Biochemist: The target is holo-[acyl-carrier-protein] synthase: MIIGIGSDLCDIRRIEKSLERFGDRFTHKVFTETERTRSERKPDRASSYAKRFAAKEACSKALGTGLKRGVHLAGMGVVNLPSGQPTMALTGGALERLKAMVPEGMEPVIHLSLTDDHPYAQAFVIIEALPKR

The starting binder is: EDDIDAFFADSPDGEDMVIFIADMVKDNYPEIAKLLDIAEKAEKNSEEYRKALKDLYSILFGDEDDDDD

This is the structural model for those sequences.
């Protein structure tokens, strides 16, 4: 059953400016090591970071909290499944909120879709509760 | 020591970065928009200004001690 949904649109040009002005301070404060490793390999790293930034904002909306109650930017990280499909790995307060949303006997599954059409990056997040295996 | 105070003390552009990120997301988070408005209207380096920046930092990044700093 769907227990949360969120979407967000991020202006890639604002991410570009943040990278130019603040460099590693920006990326280390906002993004996980996994996200940085993936984005720094890309020819257009700003687009990669912008999609991941949009994913965090979309995720905060899907959790129903925004950036409240221990839900912070770096605690919502984009990762890839073995299939190559993107999803999110939550830590800290974001993980605690996710666990609290899931009915007894169920486990969460996060669906993530990323796209970009310059100058915008977009993310959609759906949180699904499924019976435990 | 307070990780937030250490961040601003050790970062020559840390205030500008917090403001920039807050501005990027303010349309999605009314509390961030309010704190950003307070920071813009307060006298520079006033207690009100510094408190607004510390609150913005805490919302964006968390309010815990970080040994990596």
């Amino acid at each position: 059953m769907i227990i949360g949904i969120g979407s967000d649109l991020c202006d890639i040009r604002r991410i570009e400016k943040s990278l130019e002005r603040f460099g590693d301070r920006f990326t280390h404060k906002v993004f996980t090591e996994t996200e940085r490793t993936r984005s720094e390999r890309k020819p257009d790293r700003a687009s990669s970071y912008a999609k991941r930034f949009a994913a965090k904002e979309a995720c905060s909306k899907a959790l129903g909290t925004g950036l409240k109650r221990g839900v912070h930017l770096a605690g919502m990280g984009v990762v890839n499944l073995p299939s190559g499909q993107p999803t999110m790995a939550l830590t800290g307060g974001a993980l605690e909120r996710l666990k609290a949303m899931v009915p007894e006997g169920m486990e969460p599954v996060i669906h993530l879709s990323l796209t970009d059409d310059h100058p915008y990056a977009q993310a959609f997040v759906i949180i699904e509760a499924l019976p435990k295996r | 020591e307070d990780d937030i105070d250490a961040f601003f003390a050790d970062s020559p552009d840390g205030e500008d970065m917090v403001i920039f990120i807050a501005d990027m997301v303010k349309d999605n988070y009314p509390e961030i928009a309010k704190l950003l408005d307070i920071a813009e209207k307060a006298e520079k380096n006033s207690e009100e200004y510094r408190k607004a920046l510390k609150d913005l930092y805490s919302i964006l990044f968390g309010d815990e001690d970080d040994d990596d700093d």

Structural biologist: Every structure and outcome here is computed, and none rests on a binding measurement.

Biochemist: Does D16E, in the binder's second helix, hurt or help binding?

Structural biologist: Neither, by prediction. Glutamate keeps aspartate's salt bridge to target R21 and its contact with F22, so either acid seems to fit. The starting binder remains the parent sequence, the best so far and the basis for the next edit.

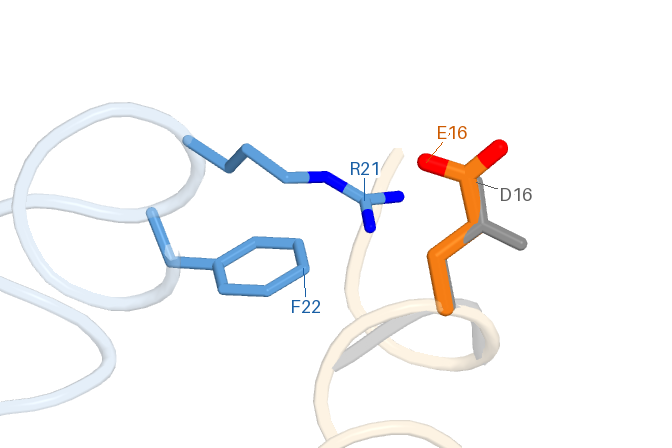
D16E beside target R21 and F22, with the old side chain gray, the new one orange and target residues blue. In every panel, a dashed line is a polar contact in that particular model; the text goes by what most predictions agree on, which may be fewer bonds.

Biochemist: Would D10E, in the first helix, be preferred over the parent sequence?

Structural biologist: No, neither is predicted to bind better. D10's backbone hydrogen bond with target R25 disappears and E10 finds no lasting partner, so that bond looks dispensable.

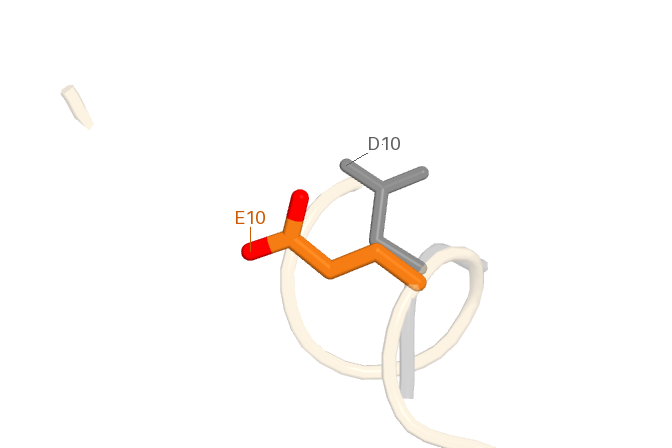
D10E, with no target residue close enough to draw.

Biochemist: With D23E, in the second helix, is binding tightened or loosened?

Structural biologist: Seemingly neither, in the prediction. The salt bridge to target R14 dwindles to a glancing contact, which suggests it contributes little.

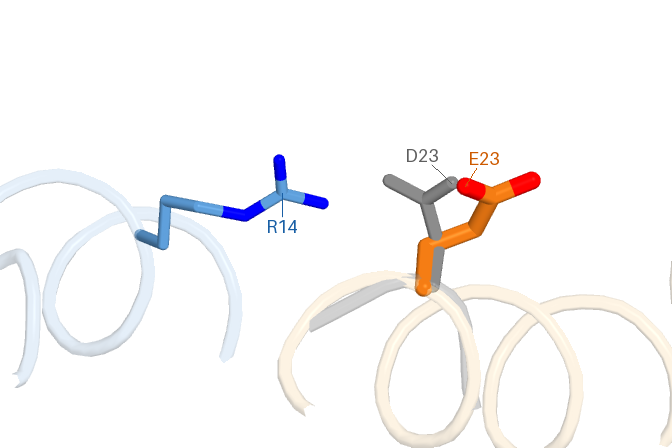
D23E beside target R14.

Biochemist: Would Y29F, in the loop after that helix, outcompete the parent sequence?

Structural biologist: Plausibly not; they are modelled as evenly matched. Removing the hydroxyl costs hydrogen bonds to target E57 and S60, but the ring lies against E57, G66 and L67, and binder I32 now reaches L67. The ring may matter more than its hydroxyl.

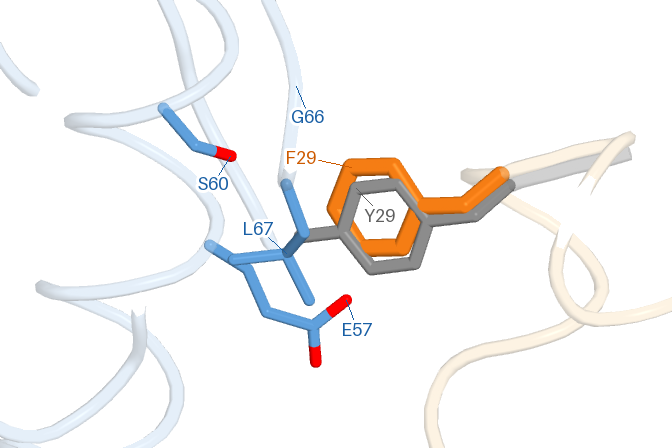
Y29F among target E57, S60, G66 and L67.

Biochemist: Does M24D+V25F+L60H hurt or help?

Structural biologist: It is predicted to hurt badly, and the design has no reliable placement on the target. In the parent sequence, M24 nestles among target R14, I15, F26 and F53, V25 meets F53 and E57, and L60, in the fourth helix, meets L73. Burying a charge, adding bulk or replacing leucine with a polar ring could each be responsible.

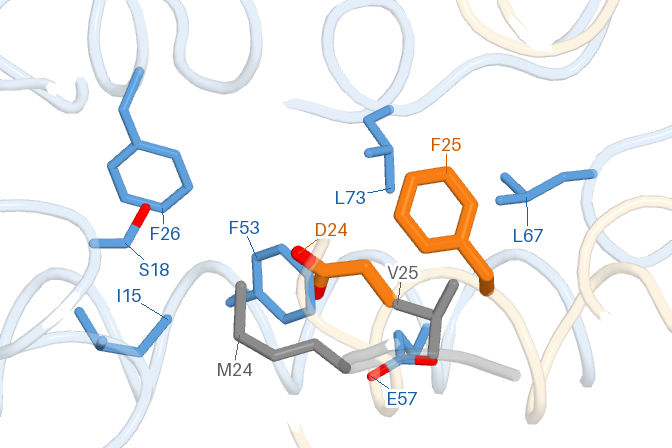
M24D+V25F laid onto the earlier design's pose, near target I15, F26, F53, E57 and L73.

Biochemist: Would D23N be preferred?

Structural biologist: No, the two are expected to bind about equally. The neutral amide only brushes target R14, and binder N28 loses its hydrogen bond to target K61. Again, the salt bridge seems optional.

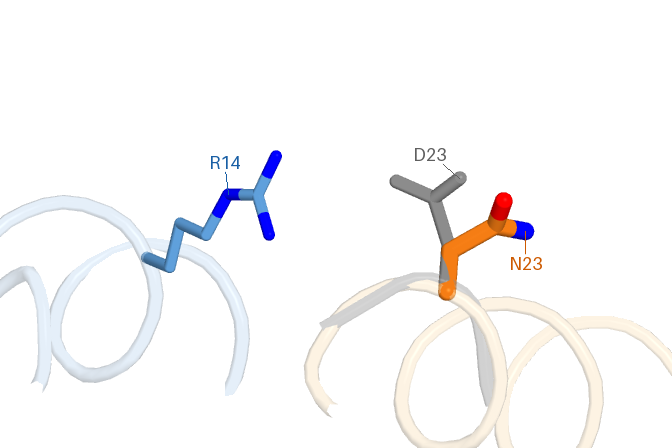
D23N beside target R14.

Biochemist: Does D13N+S58K+D69V tighten or loosen binding?

Structural biologist: Neither, as modelled. Binder loop residue 13 still rests against target F22, position 58 gives up only a faint contact with target H72, and the tail residue stays unengaged. The interface is hardly disturbed.

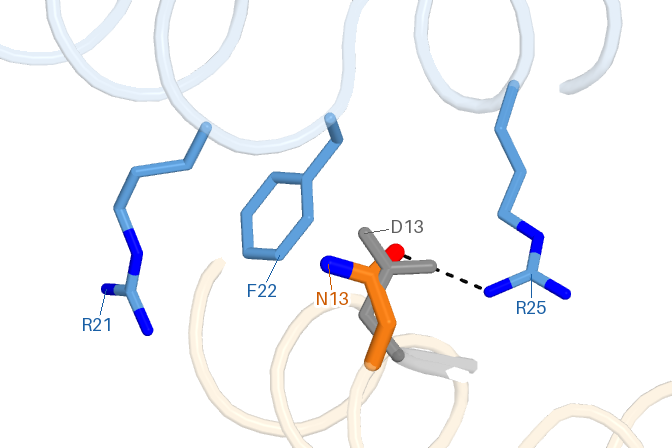
D13N near target R21, F22 and R25.

Biochemist: Would Y57D, in the fourth helix, outcompete the parent sequence?

Structural biologist: No, it is predicted to lose. Tyrosine both lies along target K29 and hydrogen-bonds to it. Aspartate scarcely reaches that lysine, and binder F7 loses contact with it too. Opposite charge apparently cannot replace a ring covering lysine's hydrocarbon stem.

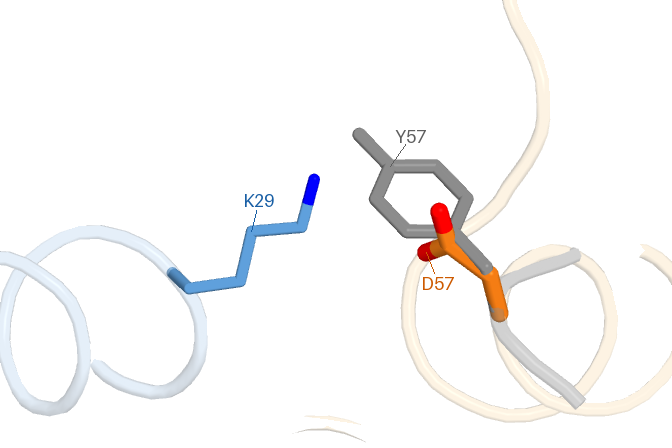
Y57D beside target K29.

Biochemist: Does M24Y hurt or help?

Structural biologist: It hurts, by prediction. Tyrosine keeps target R14 and F53, reaches C10 and hydrogen-bonds to D11's backbone, but abandons I15 and F26. Binder N28 also loses its bond to target D8, and a new salt bridge from binder D55 to target R69 does not compensate. Flexible methionine probably fits this hydrophobic hollow better than a rigid ring.

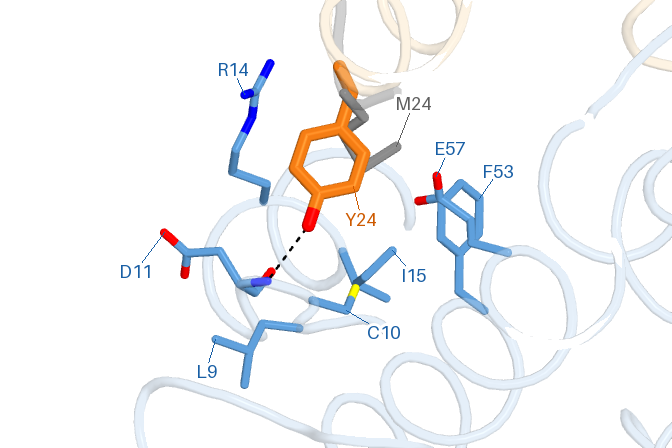
M24Y among target C10, D11, R14, I15 and F53.

Biochemist: Would D3P, early in the first helix, be preferred?

Structural biologist: Yes, it is predicted to bind better and becomes the parent sequence. Neither residue has a lasting target contact, so contacts don't explain it. Proline can suit the start of a helix, but that is conjecture here.

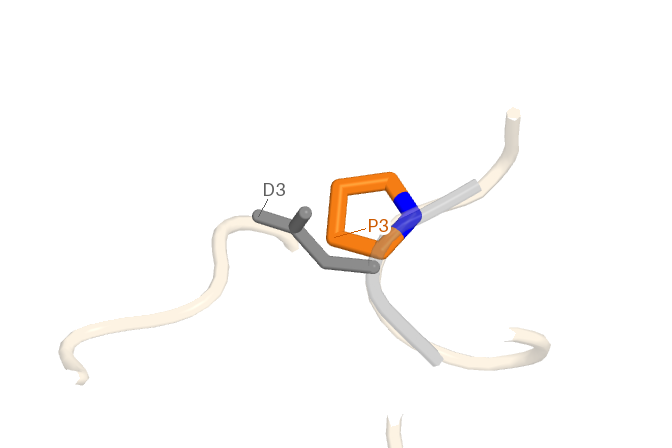
D3P, with no target residue close enough to draw.

Biochemist: With F20M+V25L+Y29F added, is binding tightened or loosened?

Structural biologist: Tightened, by the look of the prediction, so these edits carry forward too. Binder position 20 trades target K17 and S18 for R21 while keeping F22. L25 keeps target F53 and E57 and extends to L73, while F29 again sheds tyrosine's hydrogen bonds. Binder I21 also gains target F53. Fuller hydrophobic packing may explain it, though no edit earns individual credit, and Y29F alone was neutral earlier.

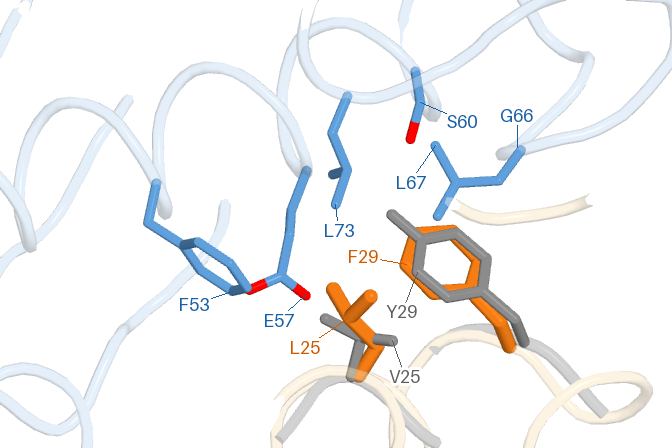
Y29F+V25L near target F53, E57, S60, G66, L67 and L73.

Biochemist: Would I21F+N28Q+F29T outcompete this parent sequence?

Structural biologist: No, it is expected to lose by a wide margin. Binder F21 adds target S18 to F26 and F53, but Q28 drops the hydrogen bond to E57, keeping D8 and K61. T29 leaves E57 and G66 and merely grazes L67. Losing the ring and trimming the polar network are plausible causes, as is crowding at 21.

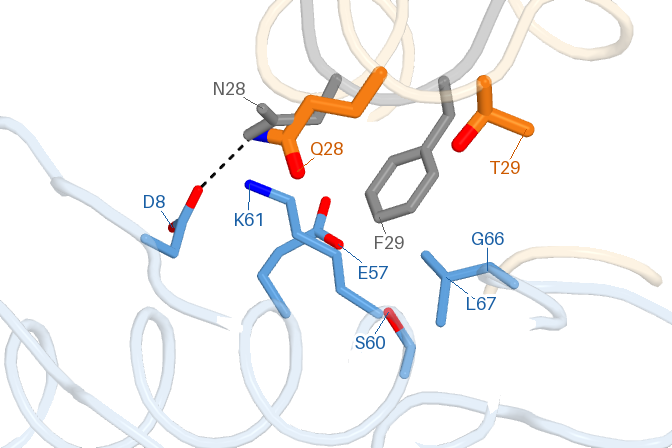
N28Q+F29T near target D8, E57, K61, G66 and L67.

Biochemist: Does M17W+M24P+I59M hurt or help?

Structural biologist: It hurts greatly, in the prediction. Binder W17, in the second helix, gains a hydrogen bond to target R25's backbone but loses F26. P24 retains only R14, leaving I15, F26 and F53, while M59 preserves isoleucine's contacts with L67 and H72. Proline in mid-helix is a natural suspect, though it isn't tested alone.

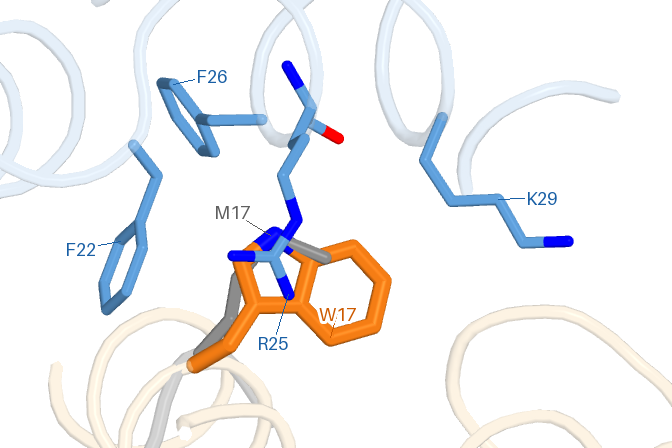
M17W among target F22, R25, F26 and K29.

Biochemist: Would D16K+D23V+L25M be preferred?

Structural biologist: No, the parent sequence is predicted to bind better. Binder K16 puts a positive charge beside target R21, replacing a salt bridge, and V23 hardly meets R14. M25 adds target L67, but binder F29 loses that contact and M24 loses target F26. Charge repulsion and disturbed packing could both contribute.

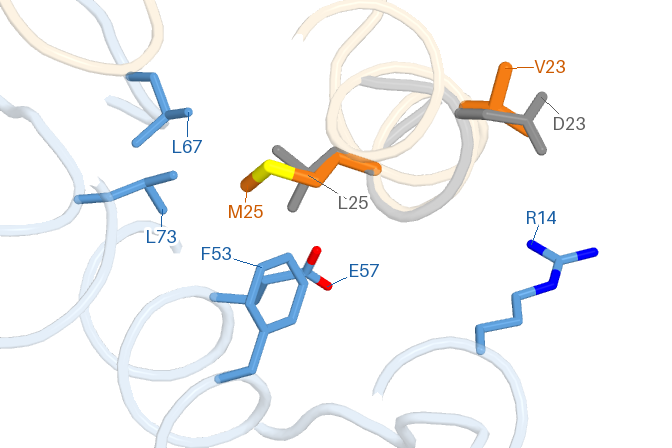
L25M+D23V near target R14, F53, E57, L67 and L73.

Biochemist: Does D16E tighten or loosen binding in the current parent sequence?

Structural biologist: Seemingly neither, as computed. Glutamate lies less snugly against target R21 but preserves the salt bridge and the F22 contact, so charge appears to matter more than length.

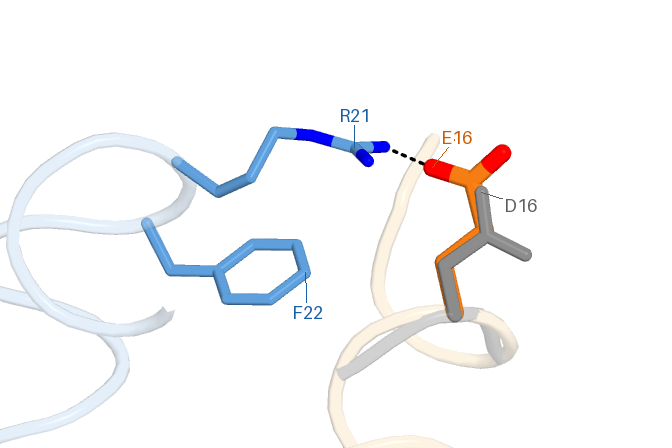
D16E beside target R21 and F22.

Biochemist: Would D16Q+L25I+L60T outcompete the parent sequence?

Structural biologist: No, it is predicted to fall far behind. Binder Q16 still touches target R21 and F22, without the salt bridge. Both I25 and T60 lose side-chain contact with target L73, although T60 keeps the backbone hydrogen bond. These residues branch close to the backbone and may lack leucine's reach, but the blame can't be divided.

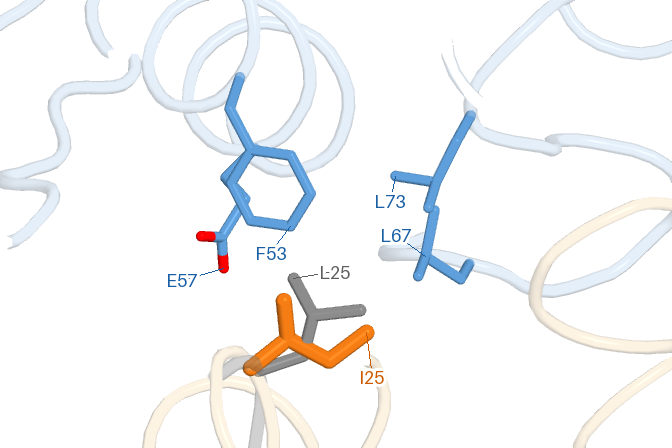
L25I near target F53, E57, L67 and L73.

Biochemist: Does M17Y+I21V+D65Q hurt or help?

Structural biologist: It is modelled to hurt severely. Binder Y17 exchanges packing against target R25 for a bond to its backbone, and the smaller V21 keeps F26 but loses F53. Binder F7 and D16 lose target K29 and F22, respectively, while tail position 65 stays unengaged. A poorer fit against the target's phenylalanines seems likely.

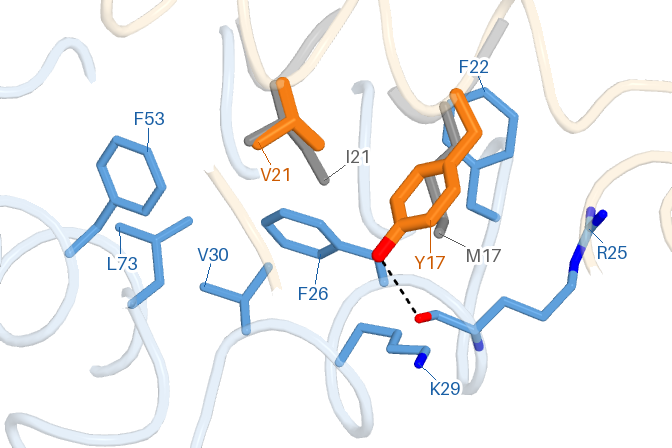
M17Y+I21V near target F22, R25, F26, K29 and F53.

Biochemist: Would D23E be preferred in this background?

Structural biologist: No, neither has a predicted edge. A backbone hydrogen bond with target R14 replaces the salt bridge, while binder S11 gains a bond to target R25 and M20 touches target K17. Position 23 remains forgiving.

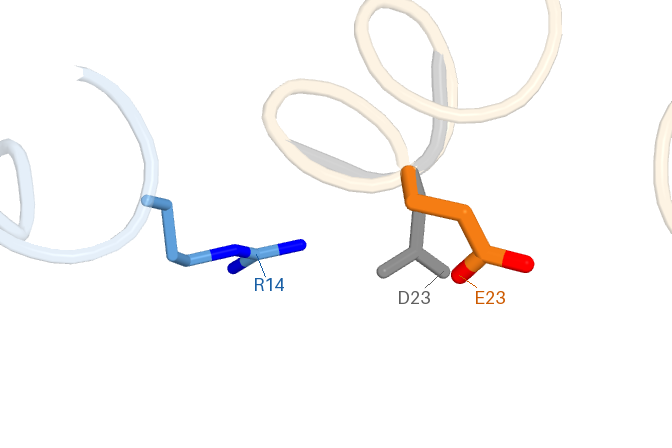
D23E beside target R14.

Biochemist: With M20L+I21F+L60M, is binding tightened or loosened?

Structural biologist: Greatly loosened, by the look of the model. Binder L20 loses target R21, F21 loses F53, and M60 keeps only its backbone bond to L73. Binder M17 also slips away from target F26 and K29. All three edits are hydrophobic swaps, so shape probably matters as well as greasiness.

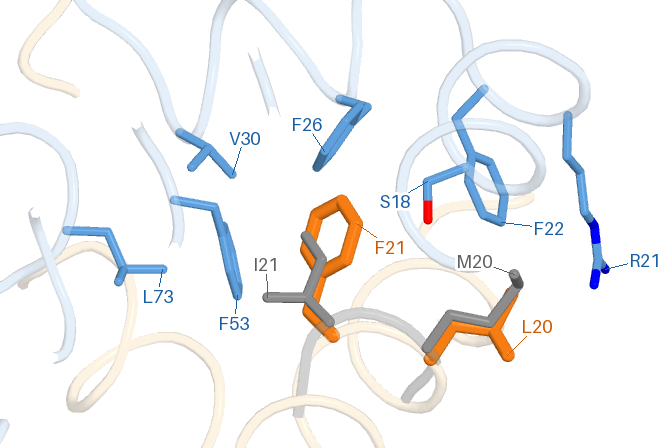
I21F+M20L near target R21, F22, F26 and F53.

Biochemist: Which design comes out best overall?

Structural biologist: D3P+F20M+V25L+Y29F, predicted to bind far better than the start, with a confidently modelled interface: EDPIDAFFADSPDGEDMVIMIADMLKDNFPEIAKLLDIAEKAEKNSEEYRKALKDLYSILFGDEDDDDD

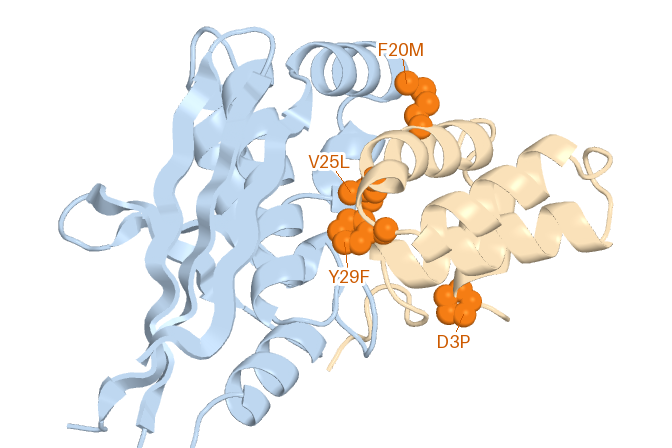
The final complex, with the target pale blue, the binder pale orange and side chains that differ from the start as orange spheres.

Biochemist: What does this target want from a binder?

Structural biologist: The predictions favor a closely fitted hydrophobic face on the second helix. Binder M17, M20, I21 and M24 cover the patch formed by target I15, F22, F26 and F53, while leucines at 25 and 60 reach target L73. They also favor aromatic rings at binder 29, against target G66 and L67, and at 57, along target K29.

Around that core, the favored design has an acid at 16 facing target R21, N28 hydrogen-bonding to target D8, E57 and K61, and fourth-helix backbone bonds with target H72 and L73. Proline at 3 is favored without touching the target, and position 23 tolerates aspartate, glutamate or asparagine.

The clearest things to avoid are tyrosine at 24 and aspartate at 57. Designs with charge or proline at 24, rings at 17 or 21, lysine at 16, threonine at 29 or replacements for L25 or L60 are also predicted to bind worse, though that evidence comes only from combined edits.